# Nanobody mutations against a Legionellales endonuclease/exonuclease/phosphatase domain-containing protein

Target sequence: MQQDKRSISLITYNIHKGFGVGAIRFLLPKMRDAITSLNPDFVFLQEVQGEHIKRQKRINAWPASPQSEYIAENIWPHYVYAKNAVYQSGHHGNAILSKYAFERFENINLTHIRRASRGILHAQLKLDNVTIHLLCVHLGLFKAERNVQCNTLMQRIKDVVPQDEPLLMAGDFNDWRTIISKPLADYLNIEEAFVSIEGQHARSFPAIRPSLCIDRVYFRGMKVQEVACLQGKPWRMLSDHLPLYARFELK

Starting nanobody, numbered sequentially along the chain: QVQLVESGGGLVQAGGSLRLSCAASGFTIGALQAYWYRQAPGKEREWVAAIDAYSGHTRYADSVKGRFTISRDNAKNTVYLQMNSLKPEDTAVYYCNVMGEENTNWFESYWGQGTQVTVSA

Predicted complex (target, then binder):
């Protein structure tokens, strides 16, 4: 129950603005159904469309609400959405959906190049009188950009997240060379959930034939209990990324 | 100074109705996300209803669907919970929560002090 062993579950999912591979099929309703079936405590989303005027007119299944709100429904009463890429037809960014109330949040927009959404969505909440930090991250594709973004991310955590407060940090790091996990561990005592349980990073991209380990689940101040890269049906036929699932024990 | 104040609680017989109010001062509710929670003695605080930012779309816990209605009046800077067909199981302290804004980069949430609702058999 509440005593010494509260369990916390999350997924991280780059939903490709609700589209499948190549942005041909709009699959957001099926993505929502699949996420709802998992029923995690937290949903960390990247590439979430907040508004797109042209697509809303053209695509019959496009929701009247922002995608974060559409997915949240009655399952996750709370959500925060941060627009990182803003353009004439709309905006998109990161979101965190939660079964629990947030105490506060801040977005750090890292978008430097064109209209590509990059950012750190940092939220805090309290469970069992413990402040927990949730960081939903989407980093850039190019090495030079990503190096700057990684430094910003690490400095943020150092400055803002006390060592004795638990942290869950998940998202699309685009770190296909697997270079950020060692500095996070060495410098900030932050571990990666799949490495901790399975000895290697999850292969989450491309969904149809996963080979790259660009989506990650990082943690500090909790005990990881379970991880899963959600392969196969329906996940393989939805976004071009696979979601990562993790479950933790809060001490 | 920021404050949320709930009112409208009280004693009501089963089957009755009450309307709770949550008035904000020191900030504007506007198009912010707002929530009602309740906490019965010895139980954890539970979510009851939400009204979403911008869209104004309303969402409800299964236990209150069809009986409770959340709304807001931006002119009065107030969020409401209309509670109909009340049951003894609805007895609790009811809390308002709003995701607000302050002078920093952080967006803070605020809680009211609560208002007691007691439903007699």
């Amino acid at each position: 129950m509440q005593q010494d062993k509260r369990s916390i579950s999350l997924i991280t999912y780059n939903i490709h603005k609700g589209f499948g591979v190549g942005a041909i099929r709009f699959l957001l309703p099926k993505m929502r159904d699949a996420i709802t079936s998992l029923n995690p405590d937290f949903v960390f989303l990247q590439e979430v469309q907040g508004e797109h005027i042209k697509r809303q007119k053209r695509i019959n299944a496009w929701p009247a609400s922002p995608q974060s709100e559409y997915i949240a429904e009655n399952i996750w009463p709370h959500y925060v959405y941060a627009k990182n890429a803003v353009y004439q037809s709309g905006h998109h960014g990161n979101a965190i959906l939660s079964k629990y109330a947030f105490e506060r949040f801040e977005n750090i927009n890292l978008t430097h190049i064109r209209r590509a959404s990059r950012g750190i969505l940092h939220a805090q909440l309290k469970l069992d009188n413990v402040t927990i930090h949730l960081l939903c991250v989407h980093l850039g594709l190019f090495k030079a950009e990503r190096n700057v973004q990684c430094n910003t991310l690490m400095q943020r955590i150092k400055d803002v997240v006390p060592q004795d407060e638990p942290l869950l940090m998940a998202g699309d790091f685009n770190d296909w060379r697997t270079i950020i996990s060692k500095p996070l561990a060495d410098y900030l005592n932050i571990e990666e959930a799949f490495v901790s349980i399975e000895g290697q990073h999850a292969r989450s991209f491309p969904a149809i034939r996963p080979s790259l380990c660009i989506d990650r689940v990082y943690f500090r101040g909790m005990k990881v209990q379970e991880v899963a890269c959600l392969q196969g049906k329906p996940w393989r036929m939805l976004s071009d990324h696979l979601p990562l699932y993790a479950r933790f024990e809060l001490k | 100074q920021v404050q949320l104040v709930e009112s409208g609680g009280g004693l009501v017989q089963a089957g009755g109705s009450l309307r709770l109010s949550c008035a904000a001062s020191g900030f504007t509710i506007g198009a912010l996300q707002a929530y009602w929670y309740r906490q019965a003695p010895g139980k954890e605080r539970e979510w009851v209803a939400a009204i979403d930012a911008y869209s104004g779309h309303t969402r409800y816990a299964d236990s209150v669907k069809g009986r409770f209605t959340i709304s807001r009046d931006n002119a009065k800077n107030t969020v409401y919970l209309q509670m109909n067909s009340l049951k003894p199981e609805d007895t609790a302290v009811y809390y308002c929560n709003v995701m607000g804004e302050e002078n920093t980069n952080w967006f803070e949430s605020y809680w009211g002090q609560g208002t007691q609702v007691t439903v007699s058999a």

All structures are computed, and each change in binding is a prediction drawn from the modelled interface, not a measurement.

Variant 1. Predicted affinity with tyrosine in place of the binder's Gln33, in CDR1, turns out lower. Glutamine hydrogen-bonds to the backbone of target Tyr79, whereas tyrosine bonds to the Tyr81 backbone and rests against Tyr79 and Phe105. Binder Glu44 loses its salt bridge to target Arg6, so the larger side chain may shift the whole nanobody. The starting design remains the parent sequence.

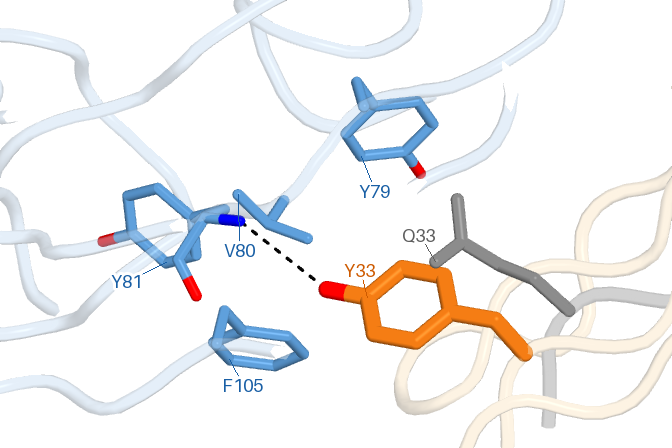
Tyrosine in place of Gln33 near target Tyr79, Tyr81 and Phe105, with the old side chain gray, the new one orange and target residues blue. Only one of the repeated predictions is pictured each time, with dashes for its possible hydrogen bonds; the description keeps to bonds found in a majority of the models.

Variant 2. Valine in place of Arg59 (CDR2) and lysine in place of Ser109 (CDR3) in the binder are predicted to weaken binding greatly. Arginine hydrogen-bonds to the backbone of target Glu73, Trp76 and Pro77, and serine to that of target Phe102 and Glu103. Valine cannot make such side-chain bonds and lysine may be too long, but the variant has no reliable pose and either mutation could be responsible.

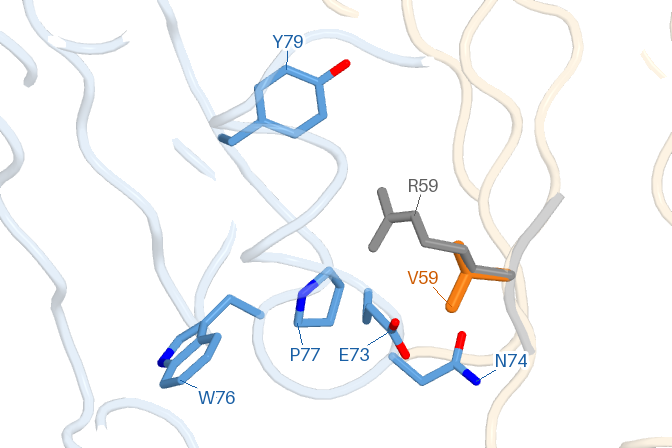
Valine in place of Arg59, overlaid on the earlier pose near target Glu73, Trp76 and Pro77.

Variant 3. Introduced into the binder's CDR3, tyrosine in place of Trp106 gives an improved predicted affinity. Tryptophan spreads across target Arg104, Phe105, Glu106, His122, Gln124 and Val160, while tyrosine keeps only Glu106. However, binder Asn105 gains a backbone hydrogen bond with target Asn107, suggesting that the smaller ring lets the loop settle along this strand. This becomes the parent sequence.

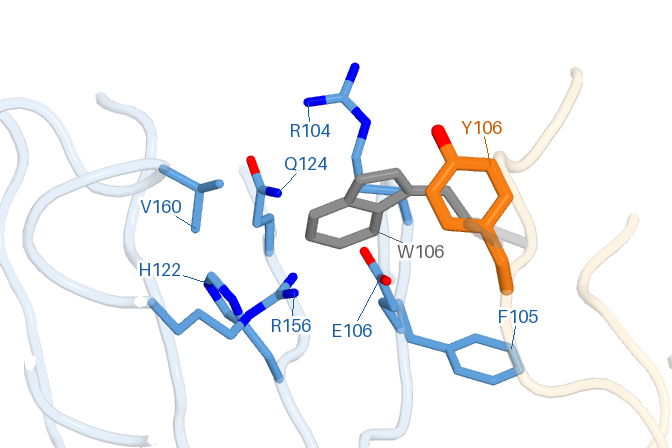
Tyrosine in place of Trp106 near target Arg104, Glu106 and His122.

Variant 4. Computed affinity with tyrosine in place of Asp52 and leucine in place of Tyr54, both in the binder's CDR2, turns out higher. Aspartate puts a negative charge beside target Glu69. Tyrosine removes that repulsion, lies against target Glu69 and Tyr79, and hydrogen-bonds to the Pro77 backbone. Leucine only grazes target Pro66, where Tyr54 has no lasting contact. Position 52 offers the likelier explanation, though it is not isolated, and both mutations carry forward.

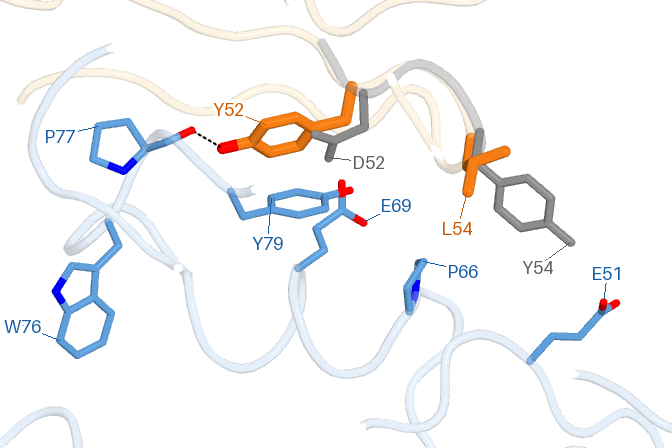
Tyrosine in place of Asp52 and leucine in place of Tyr54 near target Pro66, Glu69, Pro77 and Tyr79.

Variant 5. Aspartate in place of Asn105 and tyrosine in place of Phe107 in the binder's CDR3 are predicted to weaken binding. Both keep their backbone bonds, to target Asn107 and Phe105 respectively. The additional hydrogen bond from binder Asn105 to target Asn107 disappears, and binder Glu102 leaves target Tyr81 and Lys83, hinting at a displaced loop. Neither mutation is kept.

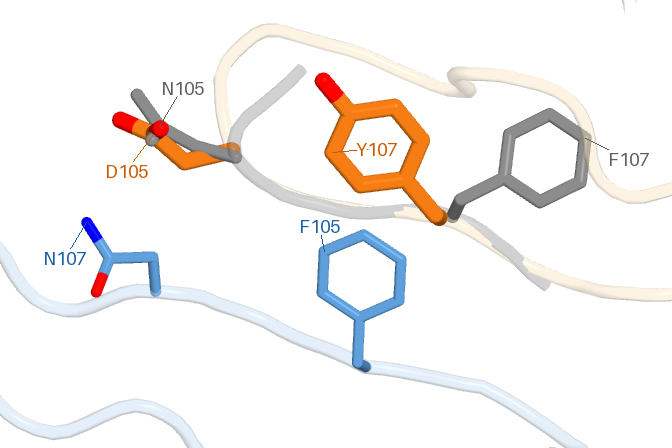
Aspartate in place of Asn105 and tyrosine in place of Phe107 beside target Phe105 and Asn107.

Variant 6. Introduced into the binder, arginine in place of His57 (CDR2) and aspartate in place of Asn105 leave predicted affinity about the same. Histidine only brushes target Ser65 and Glu69, while arginine forms a salt bridge with Glu73. Aspartate retains the bonds to target Asn107. Binder Glu101 now approaches the like-charged target Glu69, which may offset the new bridge. The parent sequence stands.

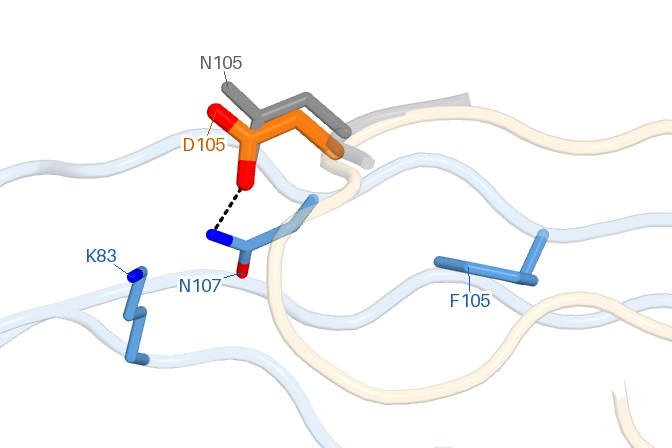
Aspartate in place of Asn105 near target Lys83, Phe105 and Asn107.

Variant 7. Predicted affinity with only tyrosine in place of binder Phe107 is essentially unchanged. Either ring lies against target Phe105 with the backbone bond intact, and the added hydroxyl finds no partner. The mutation is not adopted.

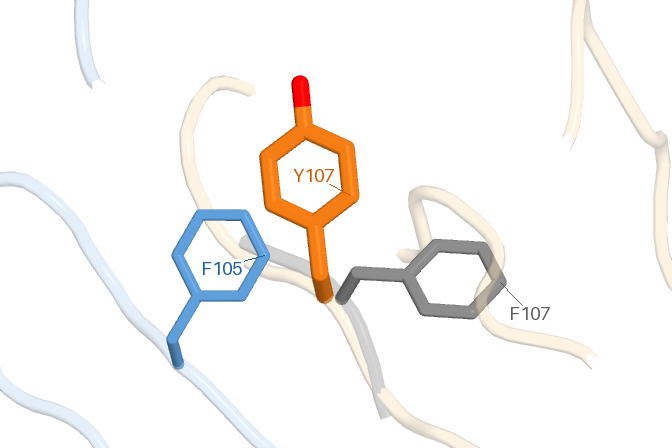
Tyrosine in place of Phe107 beside target Phe105.

Variant 8. Alanine in place of Ser55 in the binder's CDR2 is expected to weaken binding. Serine hydrogen-bonds to target Glu69, and alanine makes no stable contact. This single mutation suggests that the hydroxyl is a useful donor to the carboxylate, and serine stays.

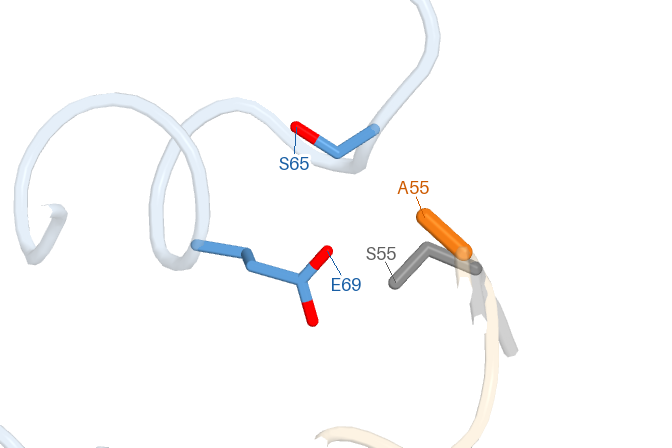
Alanine in place of Ser55 near target Ser65 and Glu69.

Variant 9. Introduced into the binder, histidine in place of Gln33 and arginine in place of His57 give an improved predicted affinity. Histidine trades glutamine's backbone hydrogen bond for packing against target Tyr79. Arginine again bridges to target Glu73, and binder Arg59 regains its bond to that residue's backbone. Positive charge suits this acidic helix, but the same arginine brings no net gain in variant 6, so the credit belongs to the pair. Both enter the parent sequence.

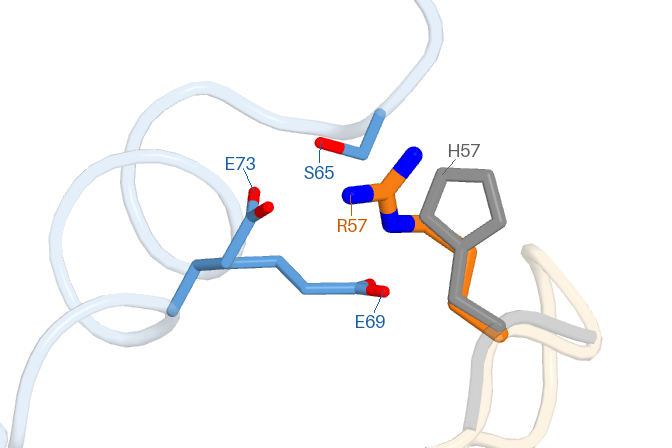
Arginine in place of His57 near target Ser65, Glu69 and Glu73.

Variant 10. On this parent sequence, modelled affinity with aspartate in place of binder Asn105 and tyrosine in place of Phe107 turns out lower. Their contacts with target Asn107 and Phe105 persist, but binder Glu102 loses a hydrogen bond to target His91. As in variant 5, the cost may lie elsewhere in the loop, and the pair is dropped.

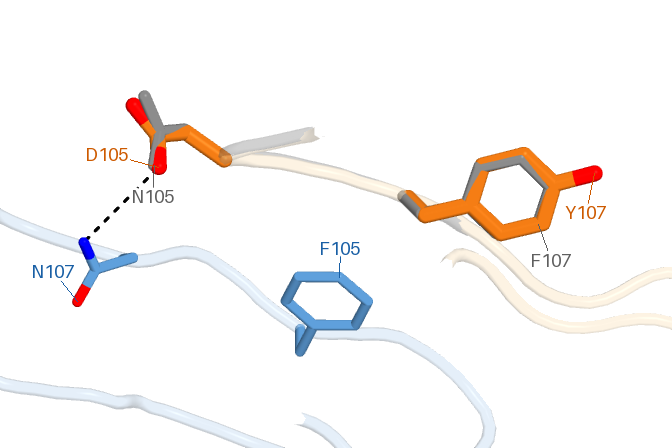
Aspartate in place of Asn105 and tyrosine in place of Phe107 beside target Phe105 and Asn107.

Variant 11. Valine in place of Tyr52 and tyrosine in place of Phe107 in the binder are predicted to weaken binding sharply. Valine hardly reaches target Glu69 and Tyr79 and cannot bond to the Pro77 backbone, and binder Ser55 loses its bond to Glu69. Position 107 keeps its contacts, so the missing ring at 52 is the likelier cause. Neither is kept.

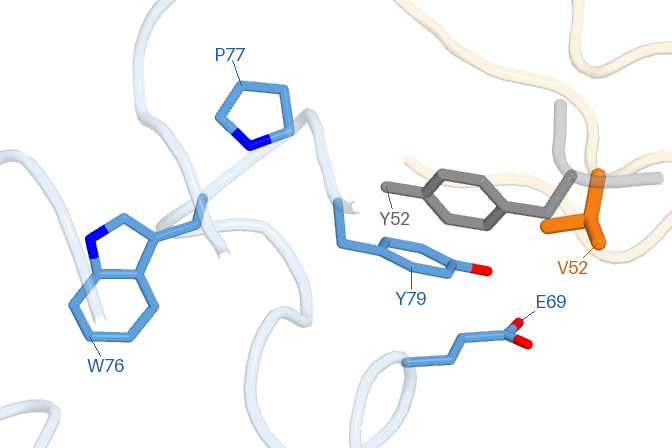
Valine in place of Tyr52 near target Glu69, Pro77 and Tyr79.

Variant 12. Introduced into the binder, valine in place of Tyr52 and alanine in place of Ser109 give a reduced predicted affinity. Valine retains only target Glu69, and binder Ser55 again loses its bond. Alanine keeps the main-chain pairing with target Glu103 but lacks serine's hydroxyl bonds to the Phe102 and Glu103 backbone. Either loss could matter, and the parent sequence stands.

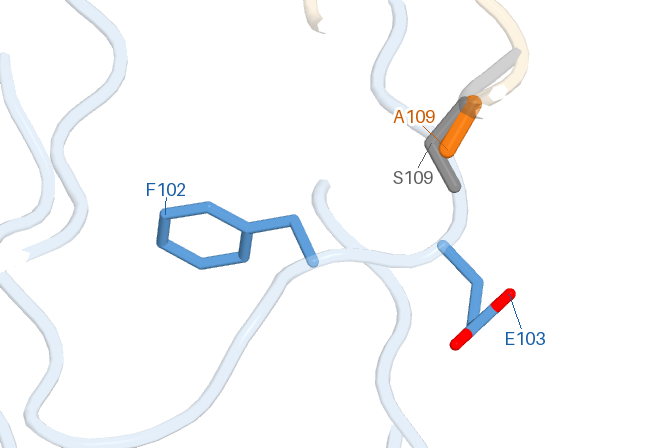
Alanine in place of Ser109 beside target Phe102 and Glu103.

Variant 13. Predicted affinity with threonine in place of binder Ser55 and tyrosine in place of Phe107 turns out lower. Threonine preserves the bond to target Glu69 and adds contact with Ser65, while tyrosine stays on target Phe105. These contacts do not explain the decline, though binder Glu102 parts from target Tyr81 and His91. Both are discarded.

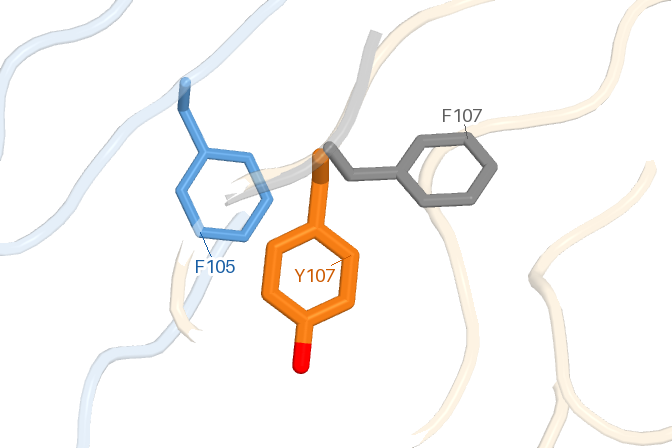
Tyrosine in place of Phe107 beside target Phe105.

Variant 14. Aspartate in place of Asn105, alone in the binder, is predicted to leave binding much as it is. Every contact with target Asn107 survives, and the mutation is not adopted. Aspartate here and tyrosine at 107 are thus each tolerated singly, albeit on different parent sequences, yet unfavorable together.

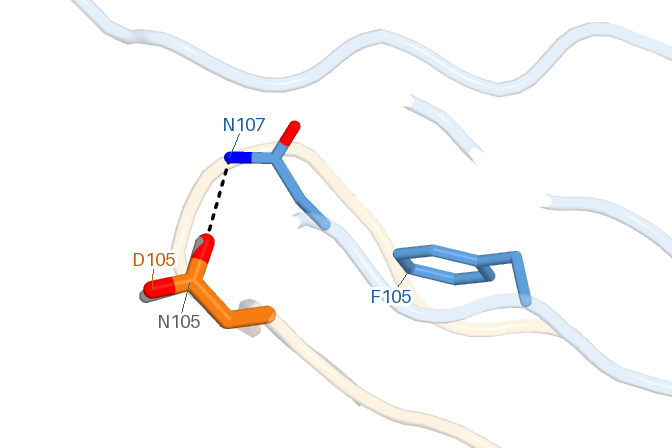
Aspartate in place of Asn105 near target Phe105 and Asn107.

Variant 15. Introduced into the binder, leucine in place of Phe107 gives a poorer computed affinity. The backbone bond and packing with target Phe105 both remain. A flat aromatic ring may fit that residue better than a branched chain does, and phenylalanine stays.

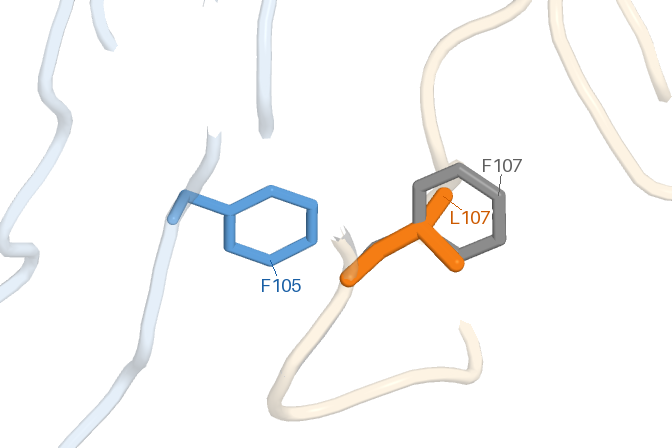
Leucine in place of Phe107 beside target Phe105.

Variant 16. Predicted affinity with methionine in place of Thr104 and isoleucine in place of Phe107, both in the binder's CDR3, turns out far lower. Position 104 remains peripheral, and isoleucine still contacts target Phe105. However, binder Glu102 loses target Tyr81 and His91, and binder Asn103 loses its bond to target Lys83. Removing the ring may contribute, as with leucine, but methionine's share is unknown. Neither is kept.

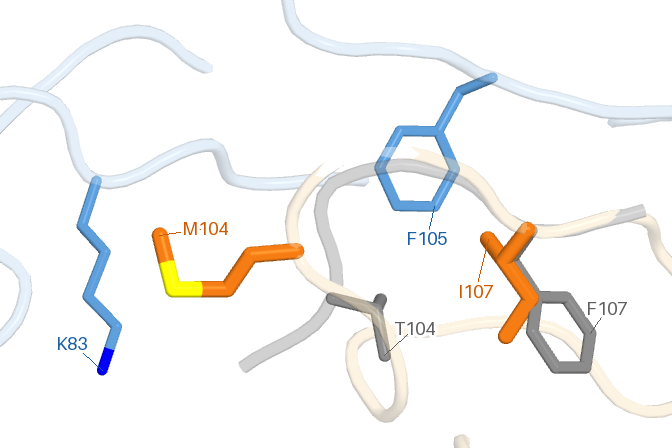
Methionine in place of Thr104 and isoleucine in place of Phe107 near target Lys83 and Phe105.

Variant 17. Tyrosine in place of both Glu101 and Thr104 in the binder's CDR3 is predicted to leave binding about the same. Tyr101 lies against target Tyr79 and Tyr81, where glutamate makes little contact, while Tyr104, like threonine, only skims target Phe105. The added packing brings no evident benefit, and the parent sequence stands.

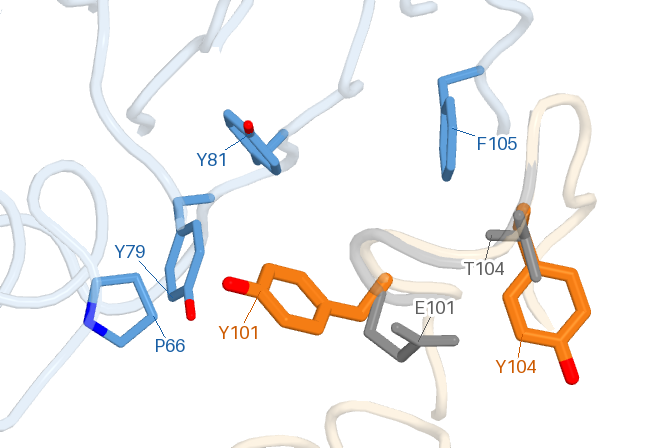
Tyrosine in place of Glu101 and Thr104 near target Tyr79, Tyr81 and Phe105.

The best design is variant 9, which carries His33, Tyr52, Leu54, Arg57 and Tyr106. It has a confidently modelled interface and is predicted to bind far better than the starting nanobody.

Final sequence: QVQLVESGGGLVQAGGSLRLSCAASGFTIGALHAYWYRQAPGKEREWVAAIYALSGRTRYADSVKGRFTISRDNAKNTVYLQMNSLKPEDTAVYYCNVMGEENTNYFESYWGQGTQVTVSA

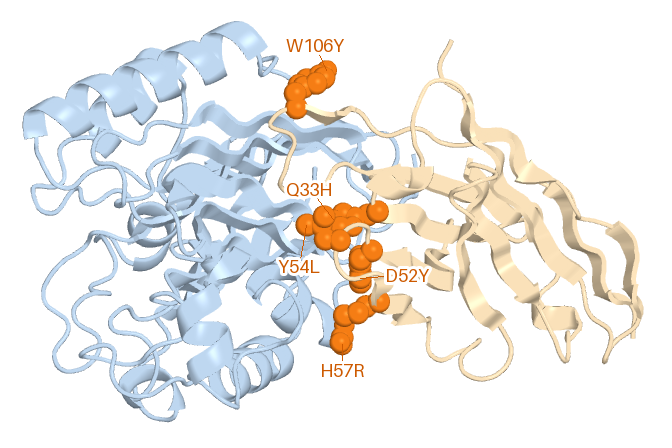
The final complex, with the target pale blue, the binder pale orange and the mutated side chains as orange spheres.

Facing the target's acidic Glu69 and Glu73, the predictions favor a neutral aromatic at binder position 52, a hydroxyl at 55 and arginines at 57 and 59. Against target Tyr79, they favor histidine at binder position 33, tested only together with Arg57. Binder Tyr35, Tyr37 and Trp47 cover target Pro77 and His78 but remain unvaried.

Along the target strand from Glu103 to Asn107, the predictions favor backbone pairing through binder positions 105, 107 and 109, with tyrosine at 106, an aromatic at 107 and probably serine at 109. They disfavor alanine at 55, tyrosine at 33, tryptophan at 106, aliphatic side chains at 52 or 107, and Asp105 combined with Tyr107. Extra contacts alone are no guide to predicted affinity on this target.